The target is a DUF2314 domain-containing protein from Gammaproteobacteria.

Target sequence: MRPFLIAPLLALGLTTFHASARDTNEVVTADRQDPAVSAAVRQAQAGLTEFLALAAKPPANTRDFKVQVMAEDSNGIETFWITPFRALEQGFIGTVANEPRVVKSVTWGQQLRFTREQITDWGYLKNGRQVGSFTICALFKNMPAEQVEYYRSQHGFDC

Starting minibinder: MTEDEWRAVLRRGPRVLFEEIEEARRAGDADLEERLYGIKDAFLLGRPLTPEQRAELARVVRRRR

Folding the sequences together gives this model.
Amino acid sequence: MRPFLIAPLLALGLTTFHASARDTNEVVTADRQDPAVSAAVRQAQAGLTEFLALAAKPPANTRDFKVQVMAEDSNGIETFWITPFRALEQGFIGTVANEPRVVKSVTWGQQLRFTREQITDWGYLKNGRQVGSFTICALFKNMPAEQVEYYRSQHGFDC
Amino acid sequence: MTEDEWRAVLRRGPRVLFEEIEEARRAGDADLEERLYGIKDAFLLGRPLTPEQRAELARVVRRRR
């Protein structure tokens, strides 16, 4: 998740838009306007119901279930990974796994309540292979081939 | 280091890590390359940084002022 925020797109967007008023909001808006990121979010949303059902009753050959959540405060909009998490009667609660860089109302390790509508991505490992994490895969398009190969070989990505 | 200073390190971290991994590889510094990937993994895969990783990231980011 945090390396997704490390992606050249985020770094470039942060650098570019931090030179202007409301730099934080401009950076987040630029990320959402990236066609590859937008497509990845749509792909994640299409599979979200099935993912949530699986995460509620995980098979033995799966682990590391996580969701990416979008949050906003007066400093801007930011996504970060939440794991572990569970459903409540309404919405969800989970542990913030990234250190936020933009929003100040969220801290690493915090128990955060969120809605389904705030979820922008999801992921888990099945037999050591990454399922989901579509926004991370979108970032590979702007990484050097050797760095992509590291994630494929060491972290089970097929994209 | 203050929270604001740490957040500034975090905002520069992605670009700095991208470049520093490439430099470590070119220099043949396998130990540094592995450590920097560990920090990048924390960012990309959604994991907390260890105290040692936080200190190393801060040093690496500040070196590029």

All structures and binding changes described here are computational predictions, not measurements.

## Round 1: Y37M

Tyr37, in the binder's second helix, rests against target Gln147 and Tyr150. What happens with methionine in its place? The predicted loss is large relative to the reference, the best design so far and for now the starting one. Met37 makes no lasting target contact, the binder shifts, and its Asp4 loses a salt bridge to target Lys104. The ring probably helps seat the helix.

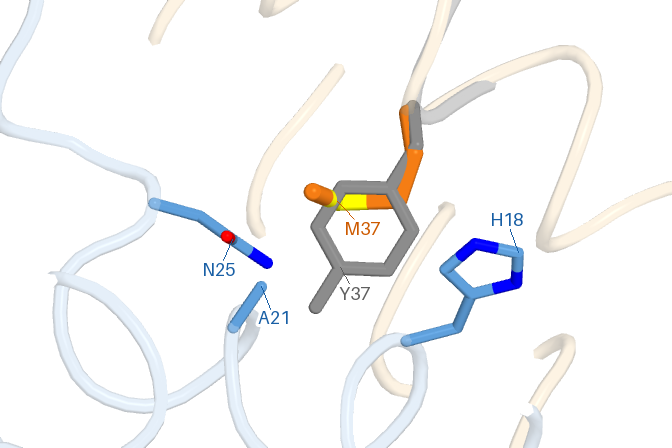
Y37M with the old binder overlaid on the new pose, showing the old side chain in gray, the new in orange, and target His18, Ala21 and Asn25 in blue. Here and below, any dashes link polar atoms that lie close in one sampled model; the text follows the consensus of the predictions, so the two can differ.

## Round 2: Y37R

Can arginine take over binder Tyr37's packing against target Gln147 and Tyr150? This substitution is expected to hurt badly. The binder has no reliable placement, so its contacts cannot be read; a flexible, charged chain may be a poor replacement for a flat ring.

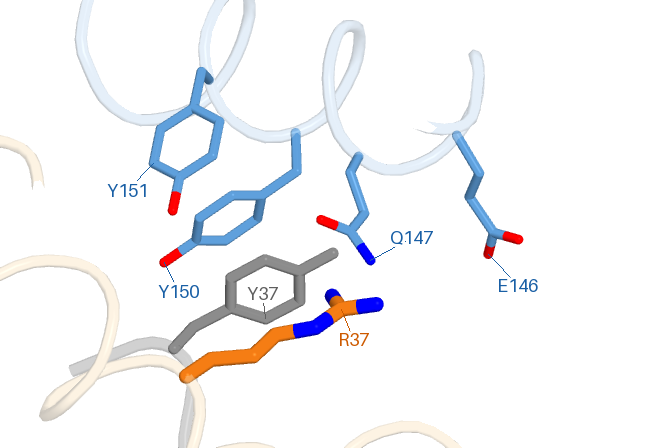
Y37R beside target Glu146, Gln147, Tyr150 and Tyr151.

## Round 3: L45Y

Binder Leu45, in the second helix, lies against target His155 and Phe157, while its backbone hydrogen-bonds to target Lys66. How does tyrosine fare here? It is predicted to be severely damaging. No convincing complex emerges, perhaps because the site suits a smaller, wholly nonpolar side chain.

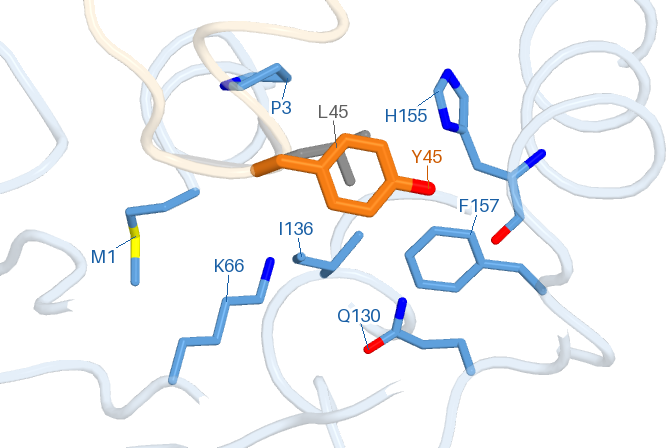
L45Y overlaid on the reference pose, with target Lys66, Ile136, His155 and Phe157.

## Round 4: Y37T

What if binder Tyr37, the partner of target Gln147 and Tyr150, becomes a small threonine? The answer is a predicted loss. Thr37 reaches only Tyr150, the pose moves, and binder Phe18 and Glu22 lose contacts with target Pro144 and Gln147, respectively. Threonine seems too short to cover the same surface.

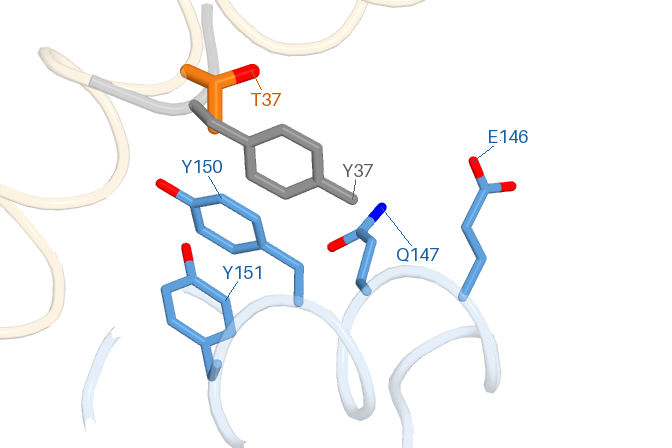
Y37T near target Gln147, Tyr150 and Tyr151.

## Round 5: F43A

Phe43, in the binder's second helix, leans on target Arg101. What comes of trimming it to alanine? A large loss is predicted, and the binding arrangement becomes uncertain. Aromatic rings pair well with arginine's flat, charged end, an interaction alanine presumably cannot replace.

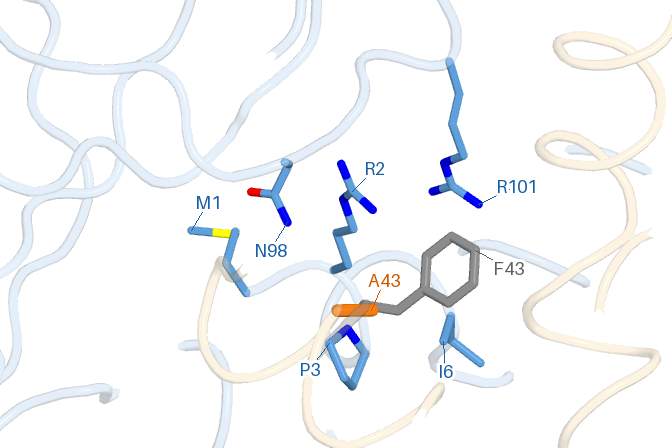
F43A overlaid on the reference pose, with target Asn98 and Arg101.

## Round 6: R54A

From the third helix, binder Arg54 forms a salt bridge with target Glu99. How does the design respond to alanine there? The change is expected to hurt greatly. No dependable pose is found, suggesting that the charge pair helps anchor the binder.

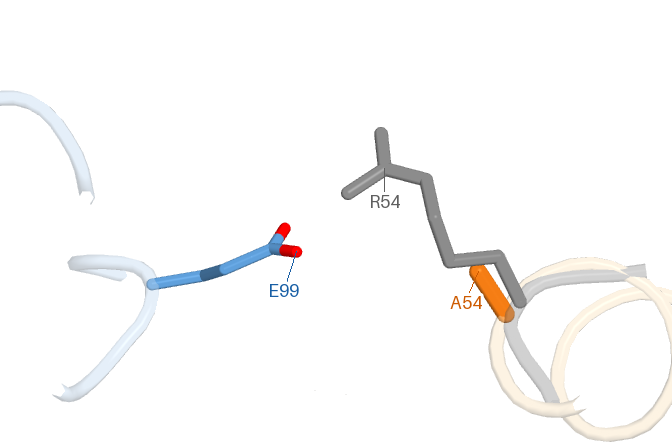
R54A overlaid on the reference pose, with target Glu99.

## Round 7: P14R

Binder Pro14 sits within the first helix and touches target Arg101. What does an arginine do in this spot? It brings a large predicted gain, and P14R enters the reference. Arg14 packs against Arg101 despite their like charges; binder Lys40 gains contact with target Met143, while binder Trp6 stops packing against target Glu99. These contacts hardly explain the gain, which may come from removing a proline that disturbs the helix.

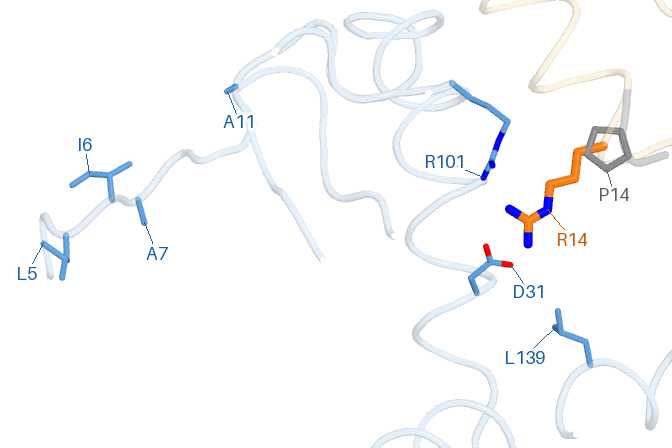
P14R with target Asp31, Arg101 and Leu139.

## Round 8: K40R

Lys40, in the binder's second helix, touches target Met143 and Tyr151 and hydrogen-bonds to target Gln147. Is arginine interchangeable with it? The swap is predicted to be highly damaging, leaving the pose unresolved. Since the charge is unchanged, arginine's bulkier tip is the likely difficulty.

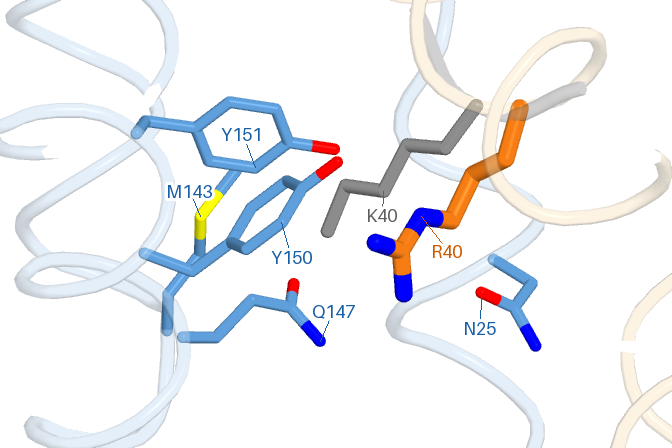
K40R among target Met143, Gln147, Tyr150 and Tyr151.

## Round 9: I21L

Binder Ile21, in the first helix, meets target Gln147. What follows from switching to its isomer, leucine? The predicted loss is large, and the binder cannot be placed with confidence. The position of the branch may matter for fit, though the contacts offer no clear explanation.

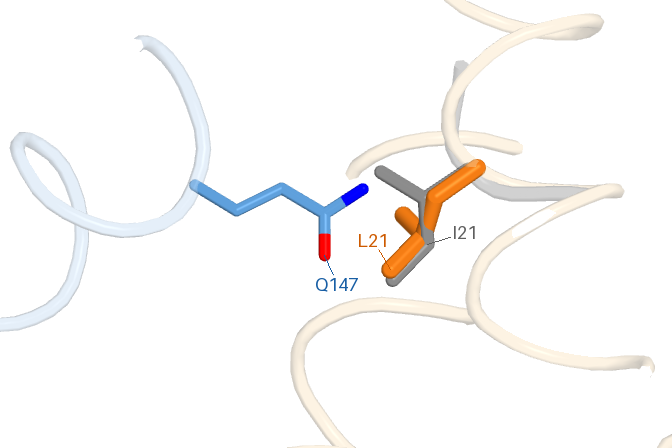
I21L overlaid on the reference pose, with target Gln147.

## Round 10: L49Y

Leu49, in a binder loop, only grazes target Glu99. What difference does tyrosine make? It is expected to hurt severely, and no trustworthy complex results. So faint a contact does not account for this; the larger ring might disrupt the loop itself.

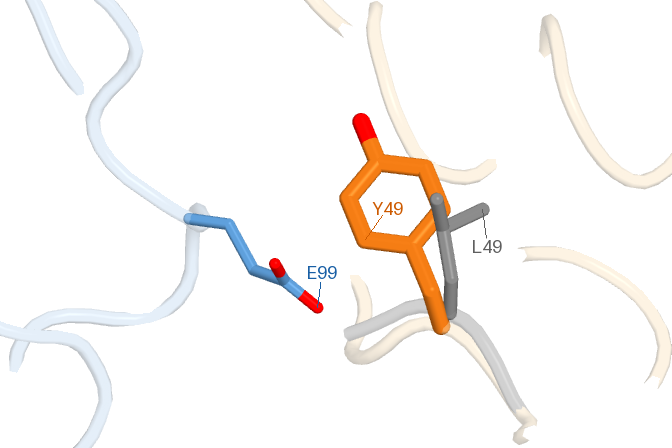
L49Y overlaid on the reference pose, with target Glu99.

## Round 11: R47I

In the same loop, binder Arg47 hydrogen-bonds to target Ala97, backbone to backbone. How does isoleucine behave here? The outcome is a large predicted loss, with the pose in doubt. A side chain that branches next to the backbone may disfavor the loop shape this bond requires.

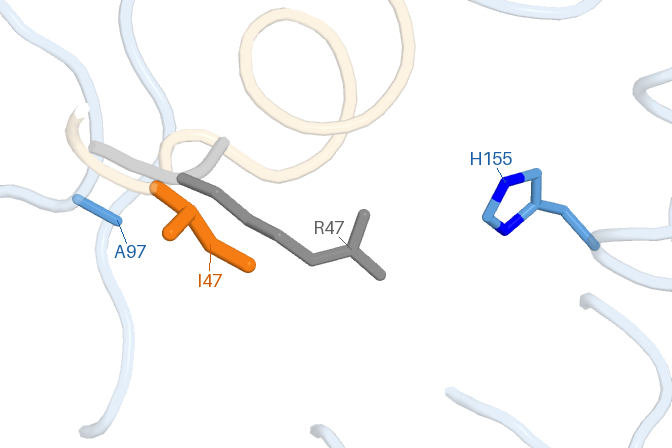
R47I overlaid on the reference pose, with target Ala97 and His155.

## Round 12: R54I

Suppose binder Arg54, salt-bridged to target Glu99, becomes isoleucine: what then? This is predicted to be very damaging, and again no clear pose emerges. Like alanine, isoleucine cannot pair with glutamate, which points to a need for arginine's charge and reach.

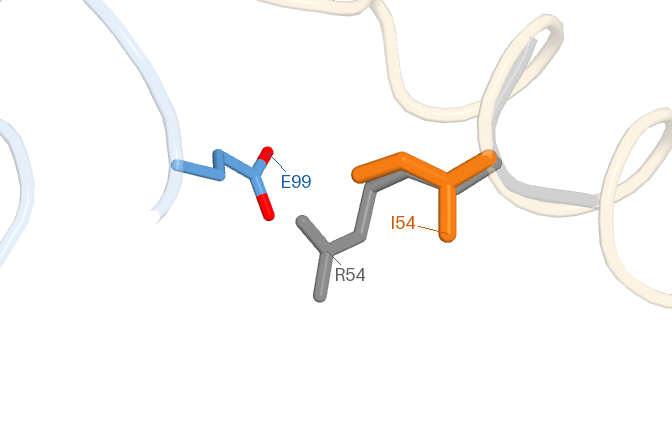
R54I overlaid on the reference pose, with target Glu99.

## Round 13: R15E

Arg15, in the binder's first helix, makes a salt bridge with target Asp23. What does reversing its charge do? Glutamate is expected to help, and R15E joins P14R in the reference. Glu15 gives up the bridge and rests against target Val27. That trade is no obvious benefit, but it may ease repulsion among nearby binder arginines, including Arg11 and Arg14.

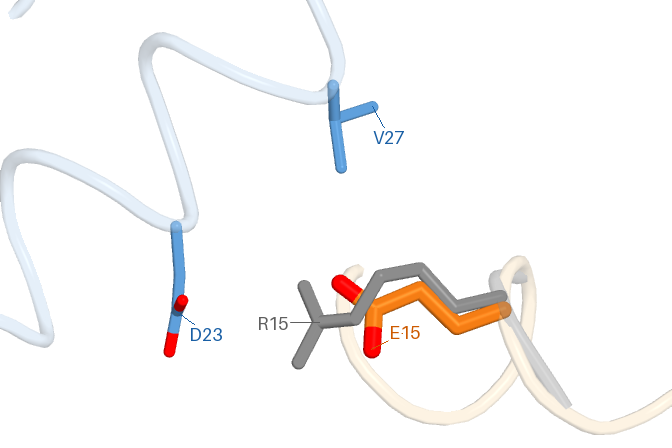
R15E beside target Asp23 and Val27.

## Round 14: K40Q

Binder Lys40 still contacts target Met143, Gln147 and Tyr151. How does neutral glutamine compare? It is predicted to be advantageous, so the reference becomes P14R/R15E/K40Q. Gln40 hydrogen-bonds to both Gln147 and Tyr151. Binder Arg11 and Phe18 pick up target Val27 and Met143, respectively, although binder Leu44 leaves target Ile136. A compact amide probably suits these uncharged partners better than lysine or arginine does.

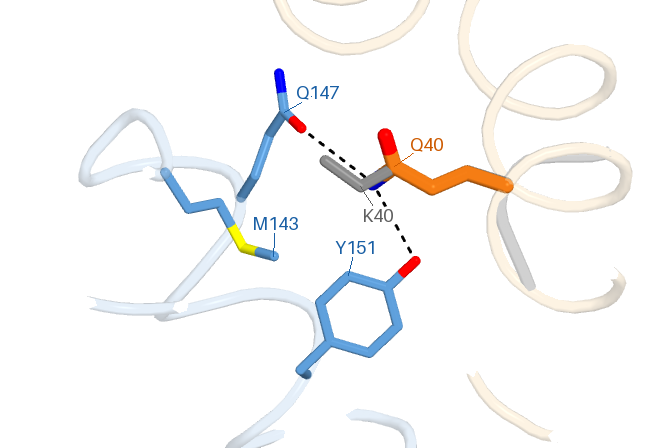
K40Q among target Met143, Gln147 and Tyr151.

## Round 15: R7W

Arg7, in the binder's first helix, lies along target Arg101 and Lys104. What is the effect of tryptophan? The substitution is expected to hurt. Trp7 keeps those partners and adds target Pro100 and Val102, but binder Asp4 loses its salt bridge to Lys104 and binder Arg11 leaves target Val27. The extra packing apparently fails to repay what it displaces.

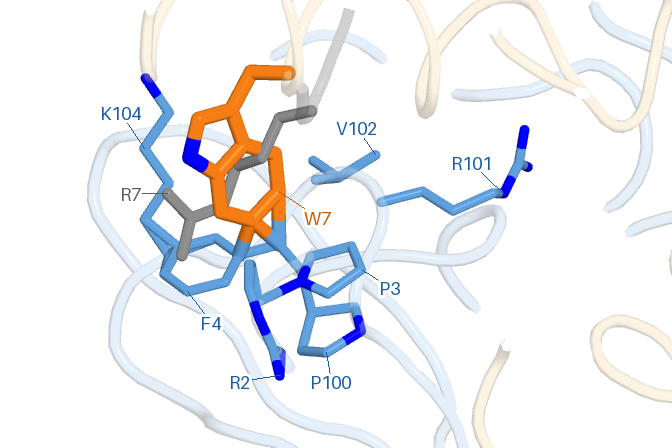
R7W with target Pro100, Arg101, Val102 and Lys104.

## Round 16: F18L

Binder Phe18, in the first helix, covers target Asn142, Met143 and Pro144, and its backbone hydrogen-bonds to target Gln147. Can leucine stand in? It is predicted to be tolerated, with no clear change, and the reference keeps Phe18. Leu18 retains the Met143 contact and the backbone bond, which may be what matters most here.

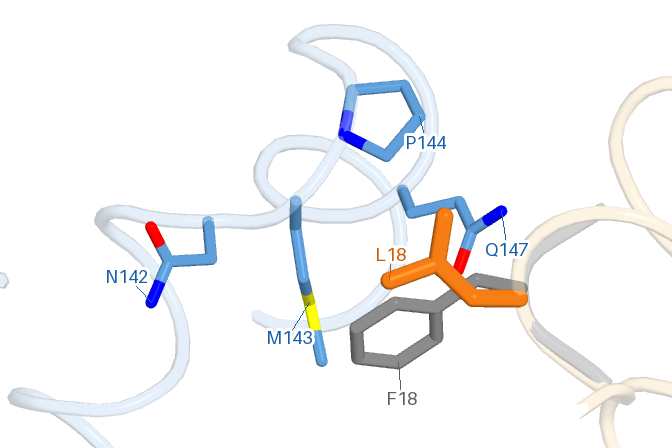
F18L beside target Asn142, Met143, Pro144 and Gln147.

## Round 17: Y37R

Binder Tyr37 still rests on target Gln147 and Tyr150. How does arginine fare now that P14R/R15E/K40Q is in place? Once more, the predicted loss is large. Arg37 touches only Tyr150, and binder Arg11 and Arg14 lose their packing against target Val27 and Arg101, respectively. Spanning both partners, as tyrosine does, appears to steady the wider interface.

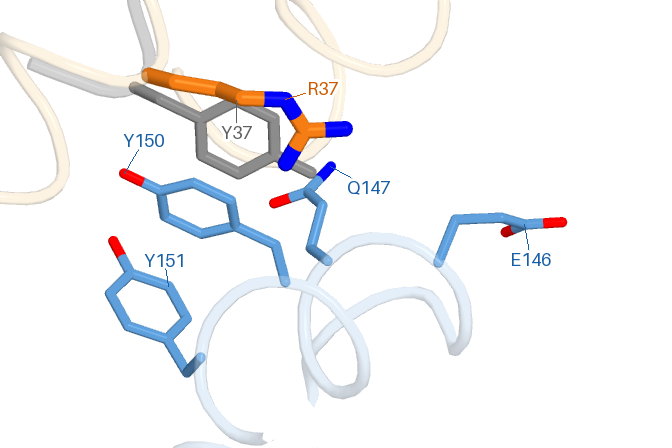
Y37R near target Glu146, Gln147, Tyr150 and Tyr151.

## Round 18: R47V

What about valine at binder Arg47, whose backbone bonds to that of target Ala97? It is predicted to be strongly damaging. Val47 merely brushes target Ala97 and Asn98, and the hydrogen bond is gone. Valine branches where isoleucine does, supporting the idea of a distorted loop, though both also remove a charge.

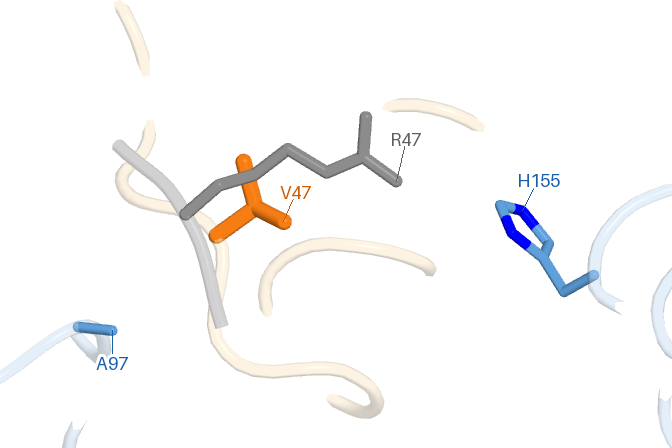
R47V with target Ala97 and His155.

## What the predictions favor

The best design carries P14R/R15E/K40Q, a large predicted gain over the start, and its interface is modelled with confidence.

Final sequence: MTEDEWRAVLRRGREVLFEEIEEARRAGDADLEERLYGIQDAFLLGRPLTPEQRAELARVVRRRR

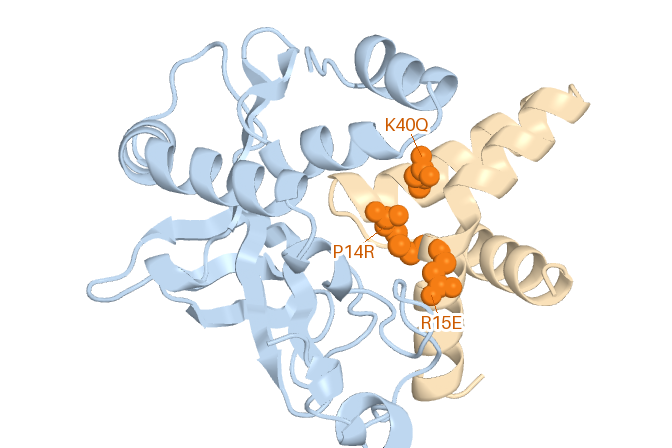
The final complex, with the target in pale blue, the binder in pale orange, and the P14R/R15E/K40Q side chains as orange spheres.

Around target Gln147, Tyr150 and Tyr151, the predictions favor close packing combined with hydrogen bonds. The binder supplies these through isoleucine at 21, a tyrosine ring at 37, a neutral amide at 40 and Asp41, which is never varied. Nearby, binder position 18 accepts phenylalanine or leucine, while 45 prefers leucine to tyrosine against target His155 and Phe157.

Along the target loop from Ala97 to Arg101, they favor an aromatic binder residue at 43 against Arg101, arginine at 54 opposite Glu99, and a binder loop that keeps Arg47 and Leu49. The binder's first helix does better with arginine than proline at 14, and with glutamate than arginine at 15.

The predictions argue against bulkier replacements at binder positions 7, 40, 45 and 49, branching next to the backbone at 47, and removing the rings at 37 and 43 or the charge at 54. Even conservative swaps such as I21L and K40R can carry a large predicted cost.